The starting design is a 70-residue helical minibinder, and its target is a carrier domain-containing protein from Micromonospora.

Target sequence: MVGLAELASTLRGHSAVRDARATTIRHDDRDATIGLVEFSQYVSGPELRGYVWDRLGADCGLDGVLLVDAMPLAGDALDTEYIRSAVIAGTCTLFEGPVDGIEERLLSIWTGTMNLRWIGVHDDFLDLGGDSMVAVEILSKIEEEFGEALDVYDFMSTYSIRGVASLLRGRLVLQGQ

Starting binder sequence: SEEMVEAFDYKDEMLENVEIAVEEESEEAAERVRELLAEFAEKFGEDAAANVGGFVGRYLRGVEHRVASR

Backbone model:
Amino acid sequence: MVGLAELASTLRGHSAVRDARATTIRHDDRDATIGLVEFSQYVSGPELRGYVWDRLGADCGLDGVLLVDAMPLAGDALDTEYIRSAVIAGTCTLFEGPVDGIEERLLSIWTGTMNLRWIGVHDDFLDLGGDSMVAVEILSKIEEEFGEALDVYDFMSTYSIRGVASLLRGRLVLQGQ
Amino acid sequence: SEEMVEAFDYKDEMLENVEIAVEEESEEAAERVRELLAEFAEKFGEDAAANVGGFVGRYLRGVEHRVASR
């Protein structure tokens, strides 16, 4: 675990970052550490999380990155309710590992196809830099692994490992009946 | 897969204009993204457009604020 100042300082080293802060919020009965980033070039939250993890280690304590136009303040302090609302709405993605065998198998497909070190189950395929070739390959591997042929519309409506896993669980239960 | 390639061609053009809109504070590039998103919605439906719209919208809100405050 590193301090909030070191997290912010590391984020400021990224070429797309104009300014950064870090704070801790309470979410789902535990603390979540969020980097807040004012950006000057296109960059995604998951990319910035991976940038920090590559430099400080995956155990550095950074859970997610929220991209902002300007720092959300309440008086002189960060507006933690704004930040919490962004997490609830999915605007700020928190890292989470797989919770069961289906998500573990999907994570293996994502990481093997996309060649990325750090993928969370909530990460949006577009934020991870996914393209049509990768998407087609992922769908092919899902059919091979699970026997389920997801179409382009199924995939484009879910875009995350957790979302695809939920869809697959529903279909596998029905087929198992 | 021609549908998948076409969908991602739209996404790539939208992202190219997002990058211009952010880096250059360009209202023209931001408007191009909105036009492409409308075409995308007609072609691929509202659910797919909502995901792409949410993705690009995270970046365009700041452009509007910065342009308006000049």

On the binder's first helix, Met4 and Phe8 lie against a mostly hydrophobic target patch around Leu126, Ala135 and Val152, while Leu15, Glu19 and Val22 meet the target's Phe39 to Tyr42 stretch. The second helix rests on target Tyr153 and Met156. The third runs from target Ser157 past Tyr42 to Asp69, mixing aromatic packing with polar bonds.

All structures here are computed, and the effect of each replacement is inferred from those predictions, not measured. Each variant is made from, and compared with, the working design, meaning the best binder so far.

## Variant 1: positions 4 and 8

In the first helix, Met4 touches target Ala135, Val136, Leu139 and Val152, and Phe8 lies against target Phe125, Leu126 and nearby residues. Is binding lost with M4I and F8S?

No, predicted binding rises greatly, and both replacements enter the working design. Ile4 keeps the methionine's partners and adds target Ser132, which Ser8 only grazes. The binder shifts, gaining a salt bridge from its Arg58 to target Asp124 while its Leu15 and Glu19 leave target Tyr42. The gain may come from this repositioning, but neither replacement can be credited alone.

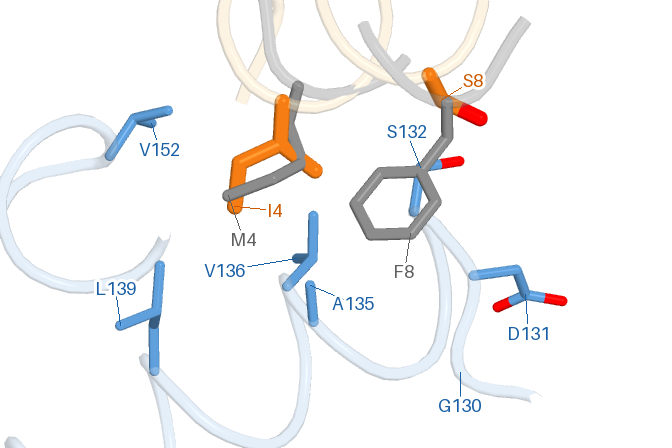
M4I and F8S beside target Ser132, Ala135, Val136 and Val152, with old side chains gray, new ones orange and target residues blue. Each close-up shows one of several predicted models, with close polar atoms joined by dashes; a bond that most other predictions lack is treated as absent in the text.

## Variant 2: positions 55 and 66

In the third helix, Phe55 rests on target Tyr42 and Leu126, and Arg66 on target Gln41. With F55K and R66Y, would the complex be more or less stable?

Far less stable, by prediction, and the binder cannot be placed reliably. Putting a charged lysine against aromatic and aliphatic partners is a plausible cause, though Tyr66 may contribute.

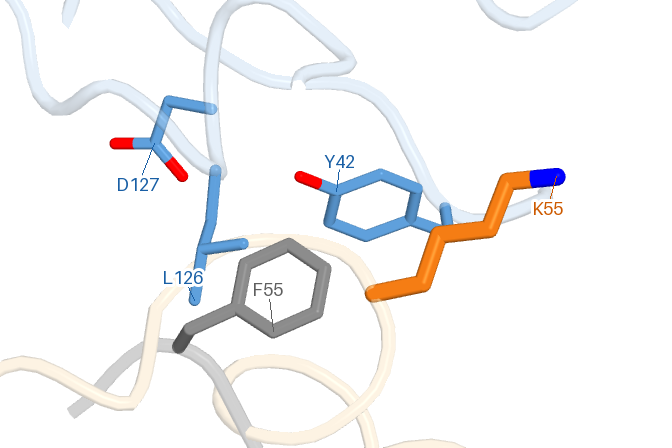
F55K, overlaid on the earlier pose, near target Tyr42, Leu126 and Asp127.

## Variant 3: positions 59, 65 and 66

Further along that helix, Tyr59 touches target Tyr42, His65 meets target Phe39 and Ser40 and hydrogen-bonds to Asp69, and Arg66 touches target Gln41. Do Y59S, H65W and R66H do anything to binding?

Yes, they sharply weaken predicted binding, leaving no trustworthy arrangement to inspect. Serine may be too small to replace the ring, and tryptophan too bulky for the histidine's site.

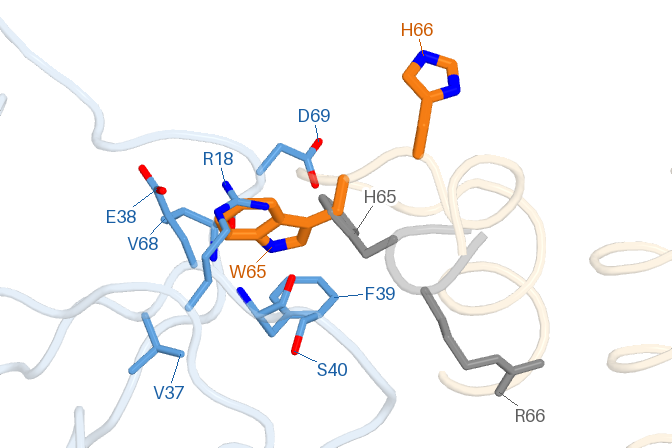
H65W and R66H, overlaid on the earlier pose, near target Arg18, Phe39, Ser40 and Asp69.

## Variant 4: positions 44, 52 and 59

Phe44, in the second helix, contacts target Met156. In the third, Val52 brushes target Leu126 and Tyr159, and Tyr59 leans on target Tyr42. What verdict would you give F44M, V52A and Y59H?

Very unfavourable: computed binding plunges and the docking becomes uncertain. Each replacement trims a side chain or removes a ring, so thinner packing is a reasonable guess.

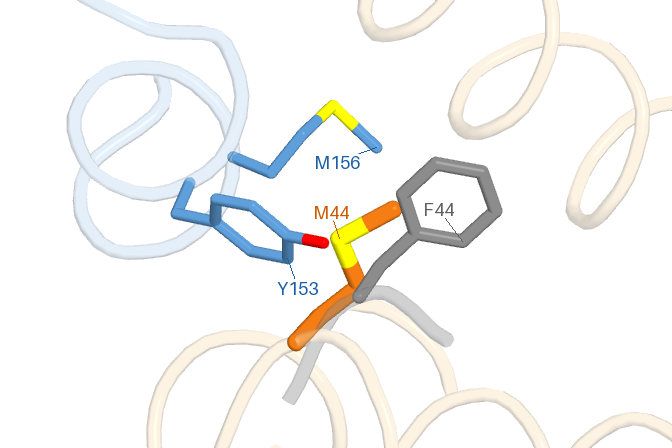
F44M beside target Tyr153 and Met156.

## Variant 5: positions 5, 55 and 59

The binder's Val5 grazes target Ser132, while its Phe55 and Tyr59 share target Tyr42. Is binding lost with V5I, F55P and Y59R?

Yes, predicted binding falls steeply, and no dependable placement emerges. Both rings are gone, and proline, which lacks a backbone amide hydrogen, may also disrupt the third helix.

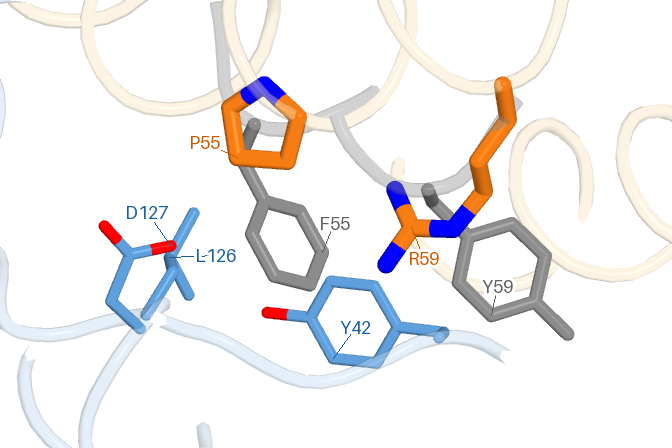
F55P and Y59R, overlaid on the earlier pose, near target Tyr42, Leu126 and Asp127.

## Variant 6: positions 65 and 66

The binder's His65 sits on target Phe39 and Ser40 and bonds to Asp69, and its Arg66 touches target Gln41. Would H65Q and R66E make the complex more or less stable?

More stable, in the prediction, and both join the working design. Gln65 keeps the packing and hydrogen-bonds to target Arg18 as well as Asp69, while Glu66 just brushes target Ser40. An amide both donates and accepts hydrogen bonds, which probably suits these oppositely charged partners. Removing a positive charge near target Arg18 may also help.

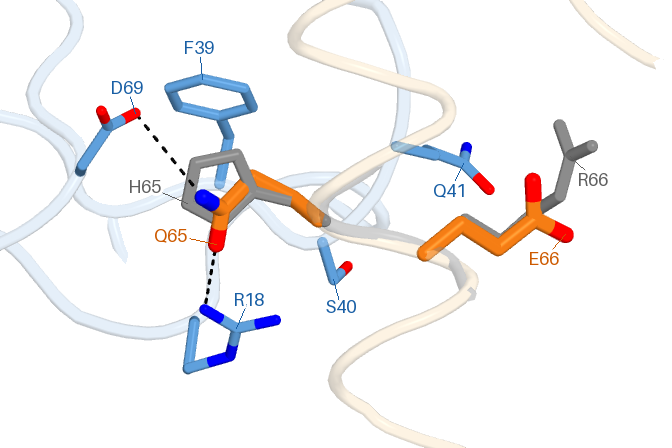
H65Q and R66E among target Arg18, Phe39, Ser40, Gln41 and Asp69.

## Variant 7: positions 11, 47 and 61

Lys11, in the first helix, touches target Leu126. In the third, Asp47 touches target Ser157, and Arg61 lies on target Phe39, bonding to the target's Leu67 backbone and forming a salt bridge with its Asp69. Do K11I, D47V and R61Y affect binding at all?

Yes, modelled binding is much weaker. Ile11 and Val47 keep the same partners, and Tyr61 rests on target Phe39 and Asp69 without the polar bonds. The binder's Ala7 also leaves target Met156. Trading charged groups for greasier ones may be costly, but the blame cannot be divided.

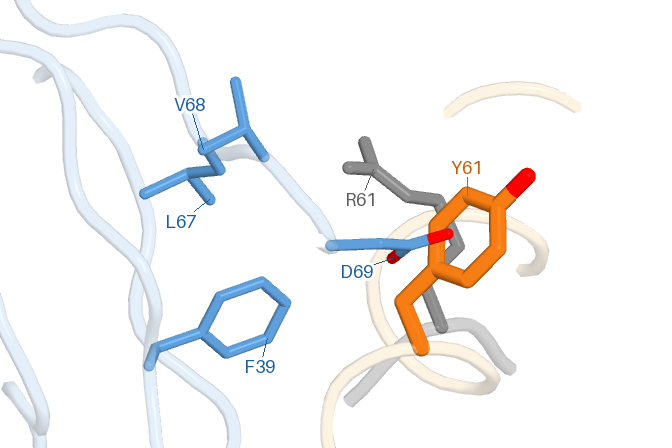
R61Y beside target Phe39, Leu67 and Asp69.

## Variant 8: positions 47, 55 and 66

The binder's Asp47 meets target Ser157, its Phe55 covers target Tyr42 and Leu126, and its Glu66 skims target Ser40. How would you judge D47S, F55T and E66Q?

Strongly unfavourable for predicted binding, with the binder's position left in doubt. Threonine probably cannot span the surface that phenylalanine covers, though the other replacements may matter too.

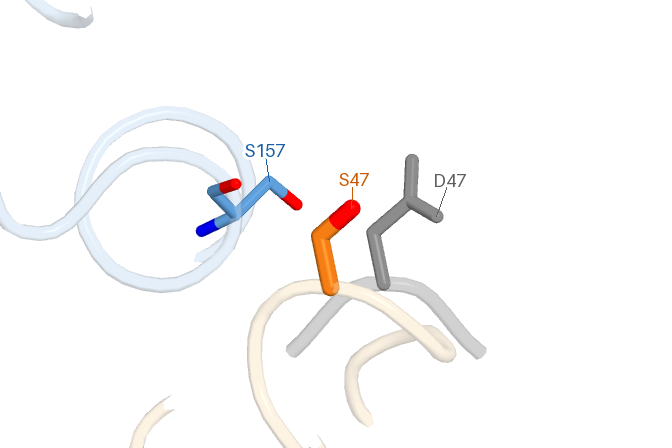
D47S, overlaid on the earlier pose, beside target Ser157.

## Variant 9: positions 55 and 61

The binder's Phe55 spans target Tyr42 and Leu126, and its Arg61 engages target Phe39, Leu67 and Asp69. Is binding lost with F55Y and R61D?

Yes, a large decline is predicted. Tyr55 retains only target Leu126, Asp61 hardly reaches target Phe39, and the binder's Gln65 loses target Ser40. The added hydroxyl may fit poorly, and Asp61 may repel target Asp69.

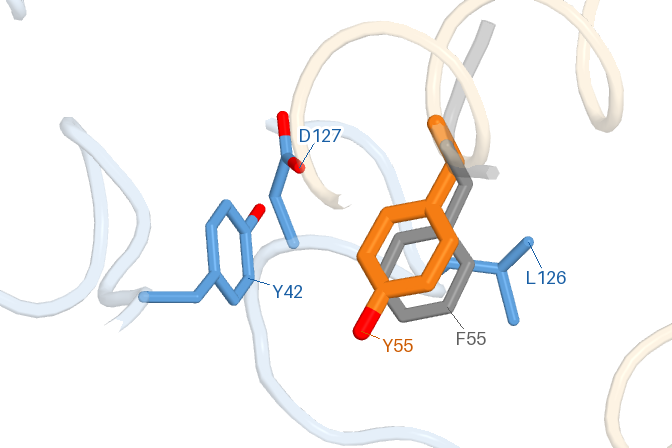
F55Y near target Tyr42, Leu126 and Asp127.

## Variant 10: positions 3 and 61

Glu3, in the first helix, touches target Val152, and the binder's Arg61 bonds to target Leu67 and Asp69. With E3D and R61A, would the complex be more or less stable?

About equally stable, as computed, so the working design stays unchanged. Asp3 still meets target Val152, and Ala61 touches target Phe39 with no polar bonds. The salt bridge therefore looks dispensable, and its loss alone is unlikely to explain variants 7 and 9.

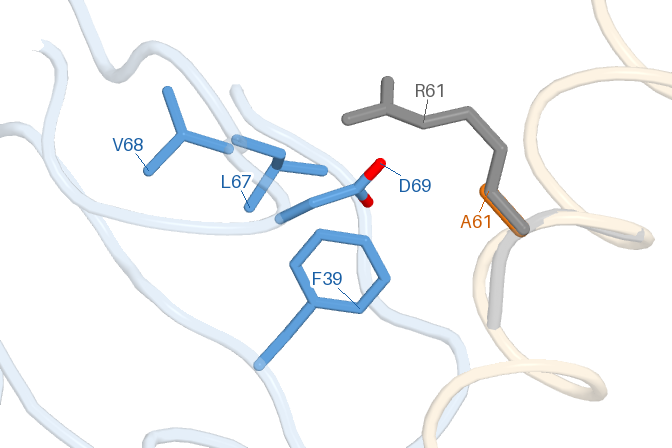
R61A beside target Phe39, Leu67 and Asp69.

## Variant 11: positions 5, 55 and 65

The binder's Val5 skims target Ser132, its Phe55 sits on target Tyr42 and Leu126, and its Gln65 bonds to target Arg18 and Asp69. Do V5P, F55Q and Q65L change binding?

Yes, predicted binding drops heavily, and the complex has no reliable geometry. Leucine cannot make the amide's bonds, glutamine lacks the ring, and proline may disturb the first helix, so any could contribute.

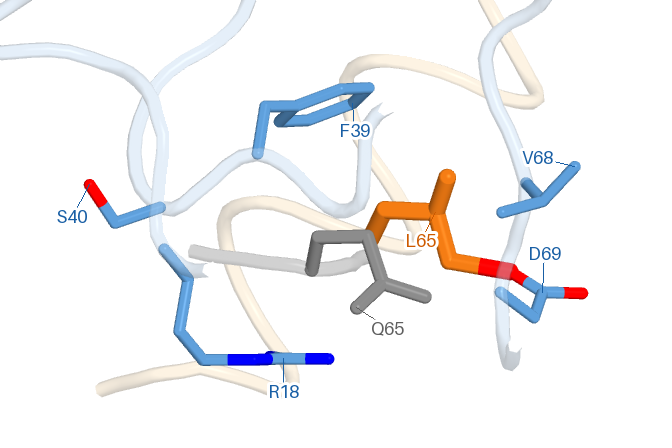
Q65L among target Arg18, Phe39, Ser40 and Asp69.

## Variant 12: positions 44 and 51

The binder's Phe44 now touches target Tyr153. Its Asn51, in the third helix, hydrogen-bonds to the target backbone at Met156 and Ser157 and rests on Tyr159. What is your verdict on F44W and N51L?

Unfavourable: expected binding goes far down. Trp44 only grazes target Val152 and Tyr153, Leu51 lies along target Ser157 to Tyr159 without hydrogen bonds, and the binder's Arg61 loses its polar links. The target backbone probably prefers an amide partner, although tryptophan may also fit badly.

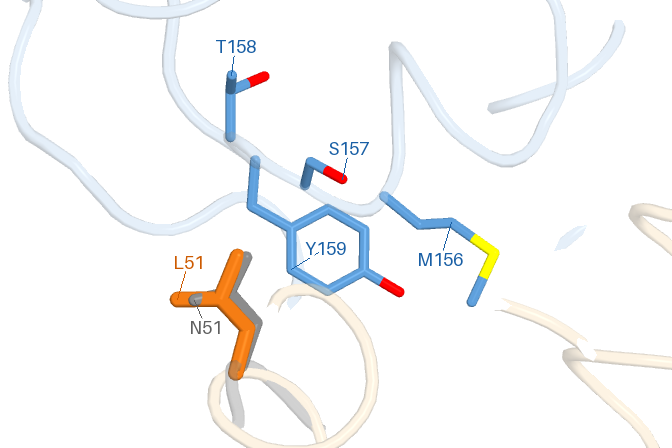
N51L beside target Met156, Ser157, Thr158 and Tyr159.

## Variant 13: positions 8 and 59

The binder's Ser8 scarcely reaches target Ser132, and its Tyr59 leans on target Tyr42. Is binding lost with S8N and Y59L?

Yes, computed binding declines greatly, with no convincing placement. Since Ser8 contacts so little, losing the ring at 59 seems the likelier cause, but asparagine at 8 is not cleared.

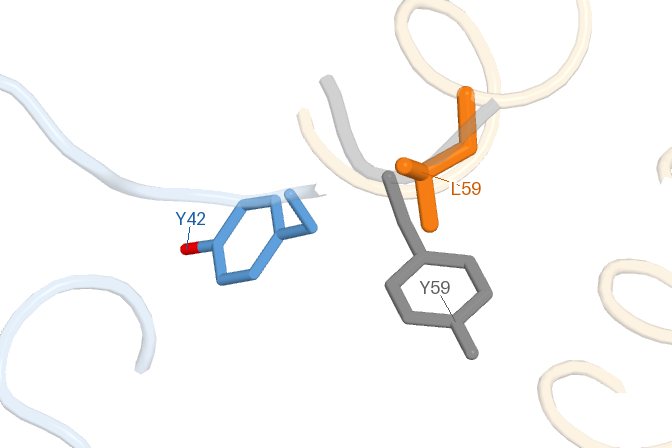
Y59L, overlaid on the earlier pose, beside target Tyr42.

## Variant 14: positions 11, 55 and 59

The binder's Lys11 touches target Leu126, its Tyr59 touches target Tyr42, and its Phe55 touches both. Would K11R, F55N and Y59F leave the complex more or less stable?

Much less stable, by prediction, and too uncertain for contacts to be read. K11R and Y59F are chemically mild, so suspicion falls mainly on the small, polar Asn55.

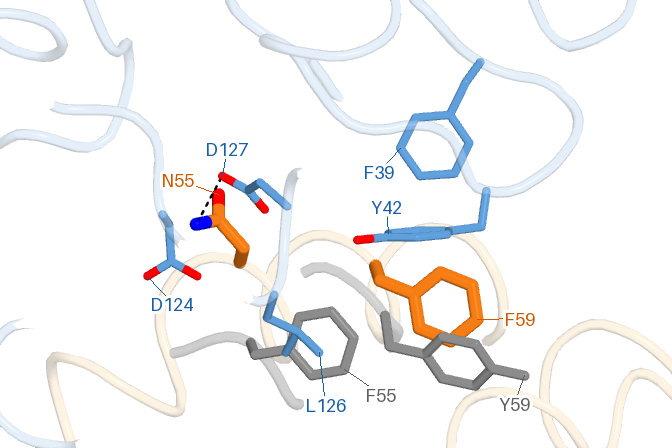
F55N and Y59F near target Phe39, Tyr42, Leu126 and Asp127.

## Variant 15: positions 47, 51 and 61

The binder's Asp47 touches target Ser157, its Asn51 bonds to the target backbone there, and its Arg61 pairs with target Asp69. Do D47N, N51K and R61Y do anything to binding?

Yes, they greatly weaken it in the prediction. Asn47 keeps its partner and Tyr61 bonds to the backbone of target Asp69, but Lys51 lies along target Ser157 to Tyr159 without hydrogen bonds. The binder's Phe40, Phe55 and Arg58 lose target Met156, Tyr42 and Asp124, respectively. As in variant 12, this suggests that Asn51 helps seat the wider interface.

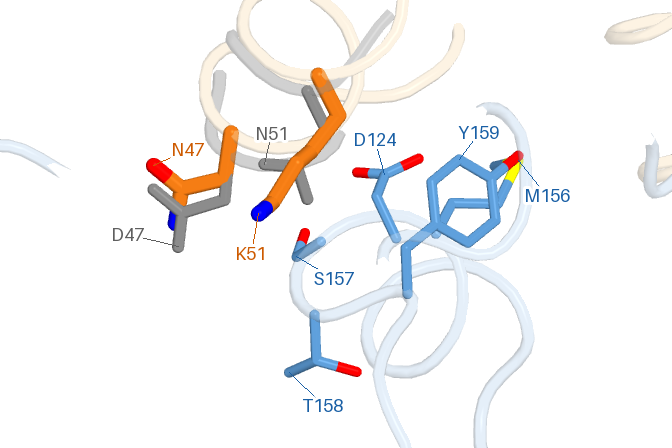
N51K and D47N near target Asp124, Met156, Ser157 and Tyr159.

## Variant 16: positions 4 and 11

The binder's Ile4 nestles among target Ser132, Ala135, Val136 and Val152, and its Lys11 lies on target Leu126. How would you rate I4V and K11N?

Very unfavourable: modelled binding falls and the binder has no clear position. Both side chains get shorter, which may leave the first helix too little hydrophobic contact.

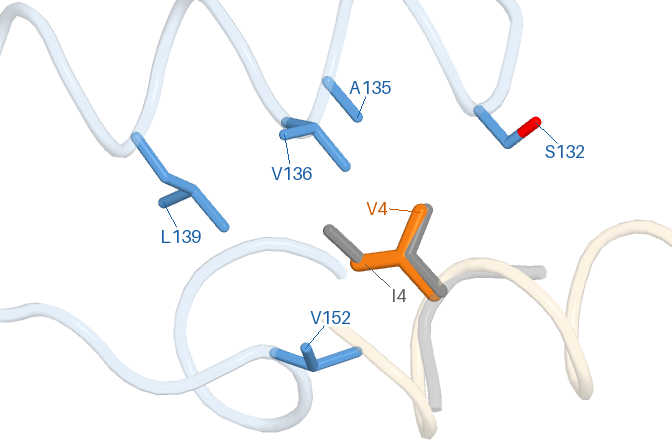
I4V, overlaid on the earlier pose, among target Ser132, Ala135, Val136 and Val152.

## Variant 17: positions 4, 8 and 50

The binder's Ile4 occupies that same patch, its Ser8 grazes target Ser132, and its Ala50, in the third helix, makes no lasting target contact. Is binding lost with I4M, S8F and A50E?

No, predicted binding improves, and all three are kept. Met4 adds target Leu139 and Phe155, and Phe8 spreads over target Phe125, Leu126, Asp131, Ser132, Ala135 and Met156. Glu50 has no steady target partner. Fuller hydrophobic packing is a plausible reason, yet the reverse replacements help greatly in variant 1. The contacts do not resolve this: Glu50 or the intervening changes at 65 and 66 may matter.

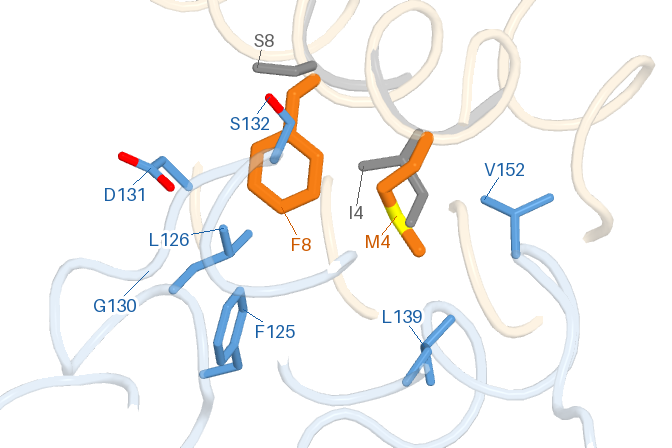
I4M and S8F among target Phe125, Leu126, Ser132, Leu139 and Val152.

## The resulting design

Variant 17 is the best overall, with far better predicted binding than the start and a confidently modelled interface. It differs from the start only by A50E, H65Q and R66E.

Final binder sequence: SEEMVEAFDYKDEMLENVEIAVEEESEEAAERVRELLAEFAEKFGEDAAENVGGFVGRYLRGVEQEVASR

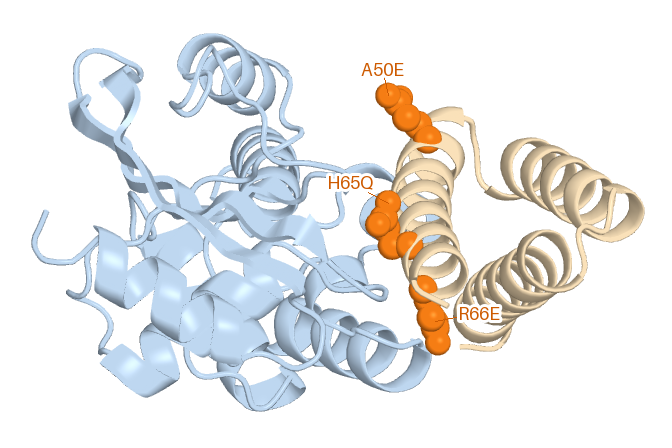
The whole final complex, with the target pale blue, the binder pale orange and side chains that differ from the start as orange spheres.

## What this target wants

Every variant combines replacements, so preferences at single positions are inferences. On the binder's first helix, the predictions favor substantial hydrophobic side chains against the target patch around Leu126, Ala135 and Val152. Met4 with Phe8 serves in the best design, and Ile4 with Ser8 is a workable alternative. On the second helix, Phe40 and Phe44 cover target Met156 and Tyr153.

On the third helix, the predictions favor Asn51 for bonding to the target backbone, Phe55 and Tyr59 against target Tyr42, and Gln65 between target Arg18 and Asp69, alongside binder Glu66. The binder's Arg58 pairs with target Asp124 and Asp127, though it is never varied, while its Arg61 appears able to give way to alanine.

The predictions disfavor every combination that replaces binder Phe55 or Tyr59, even with another aromatic residue. They also argue against replacing Phe44 or Asn51, shortening positions 4 and 11 together, putting tyrosine or aspartate at 61, putting leucine or tryptophan at 65, and introducing proline into the helices.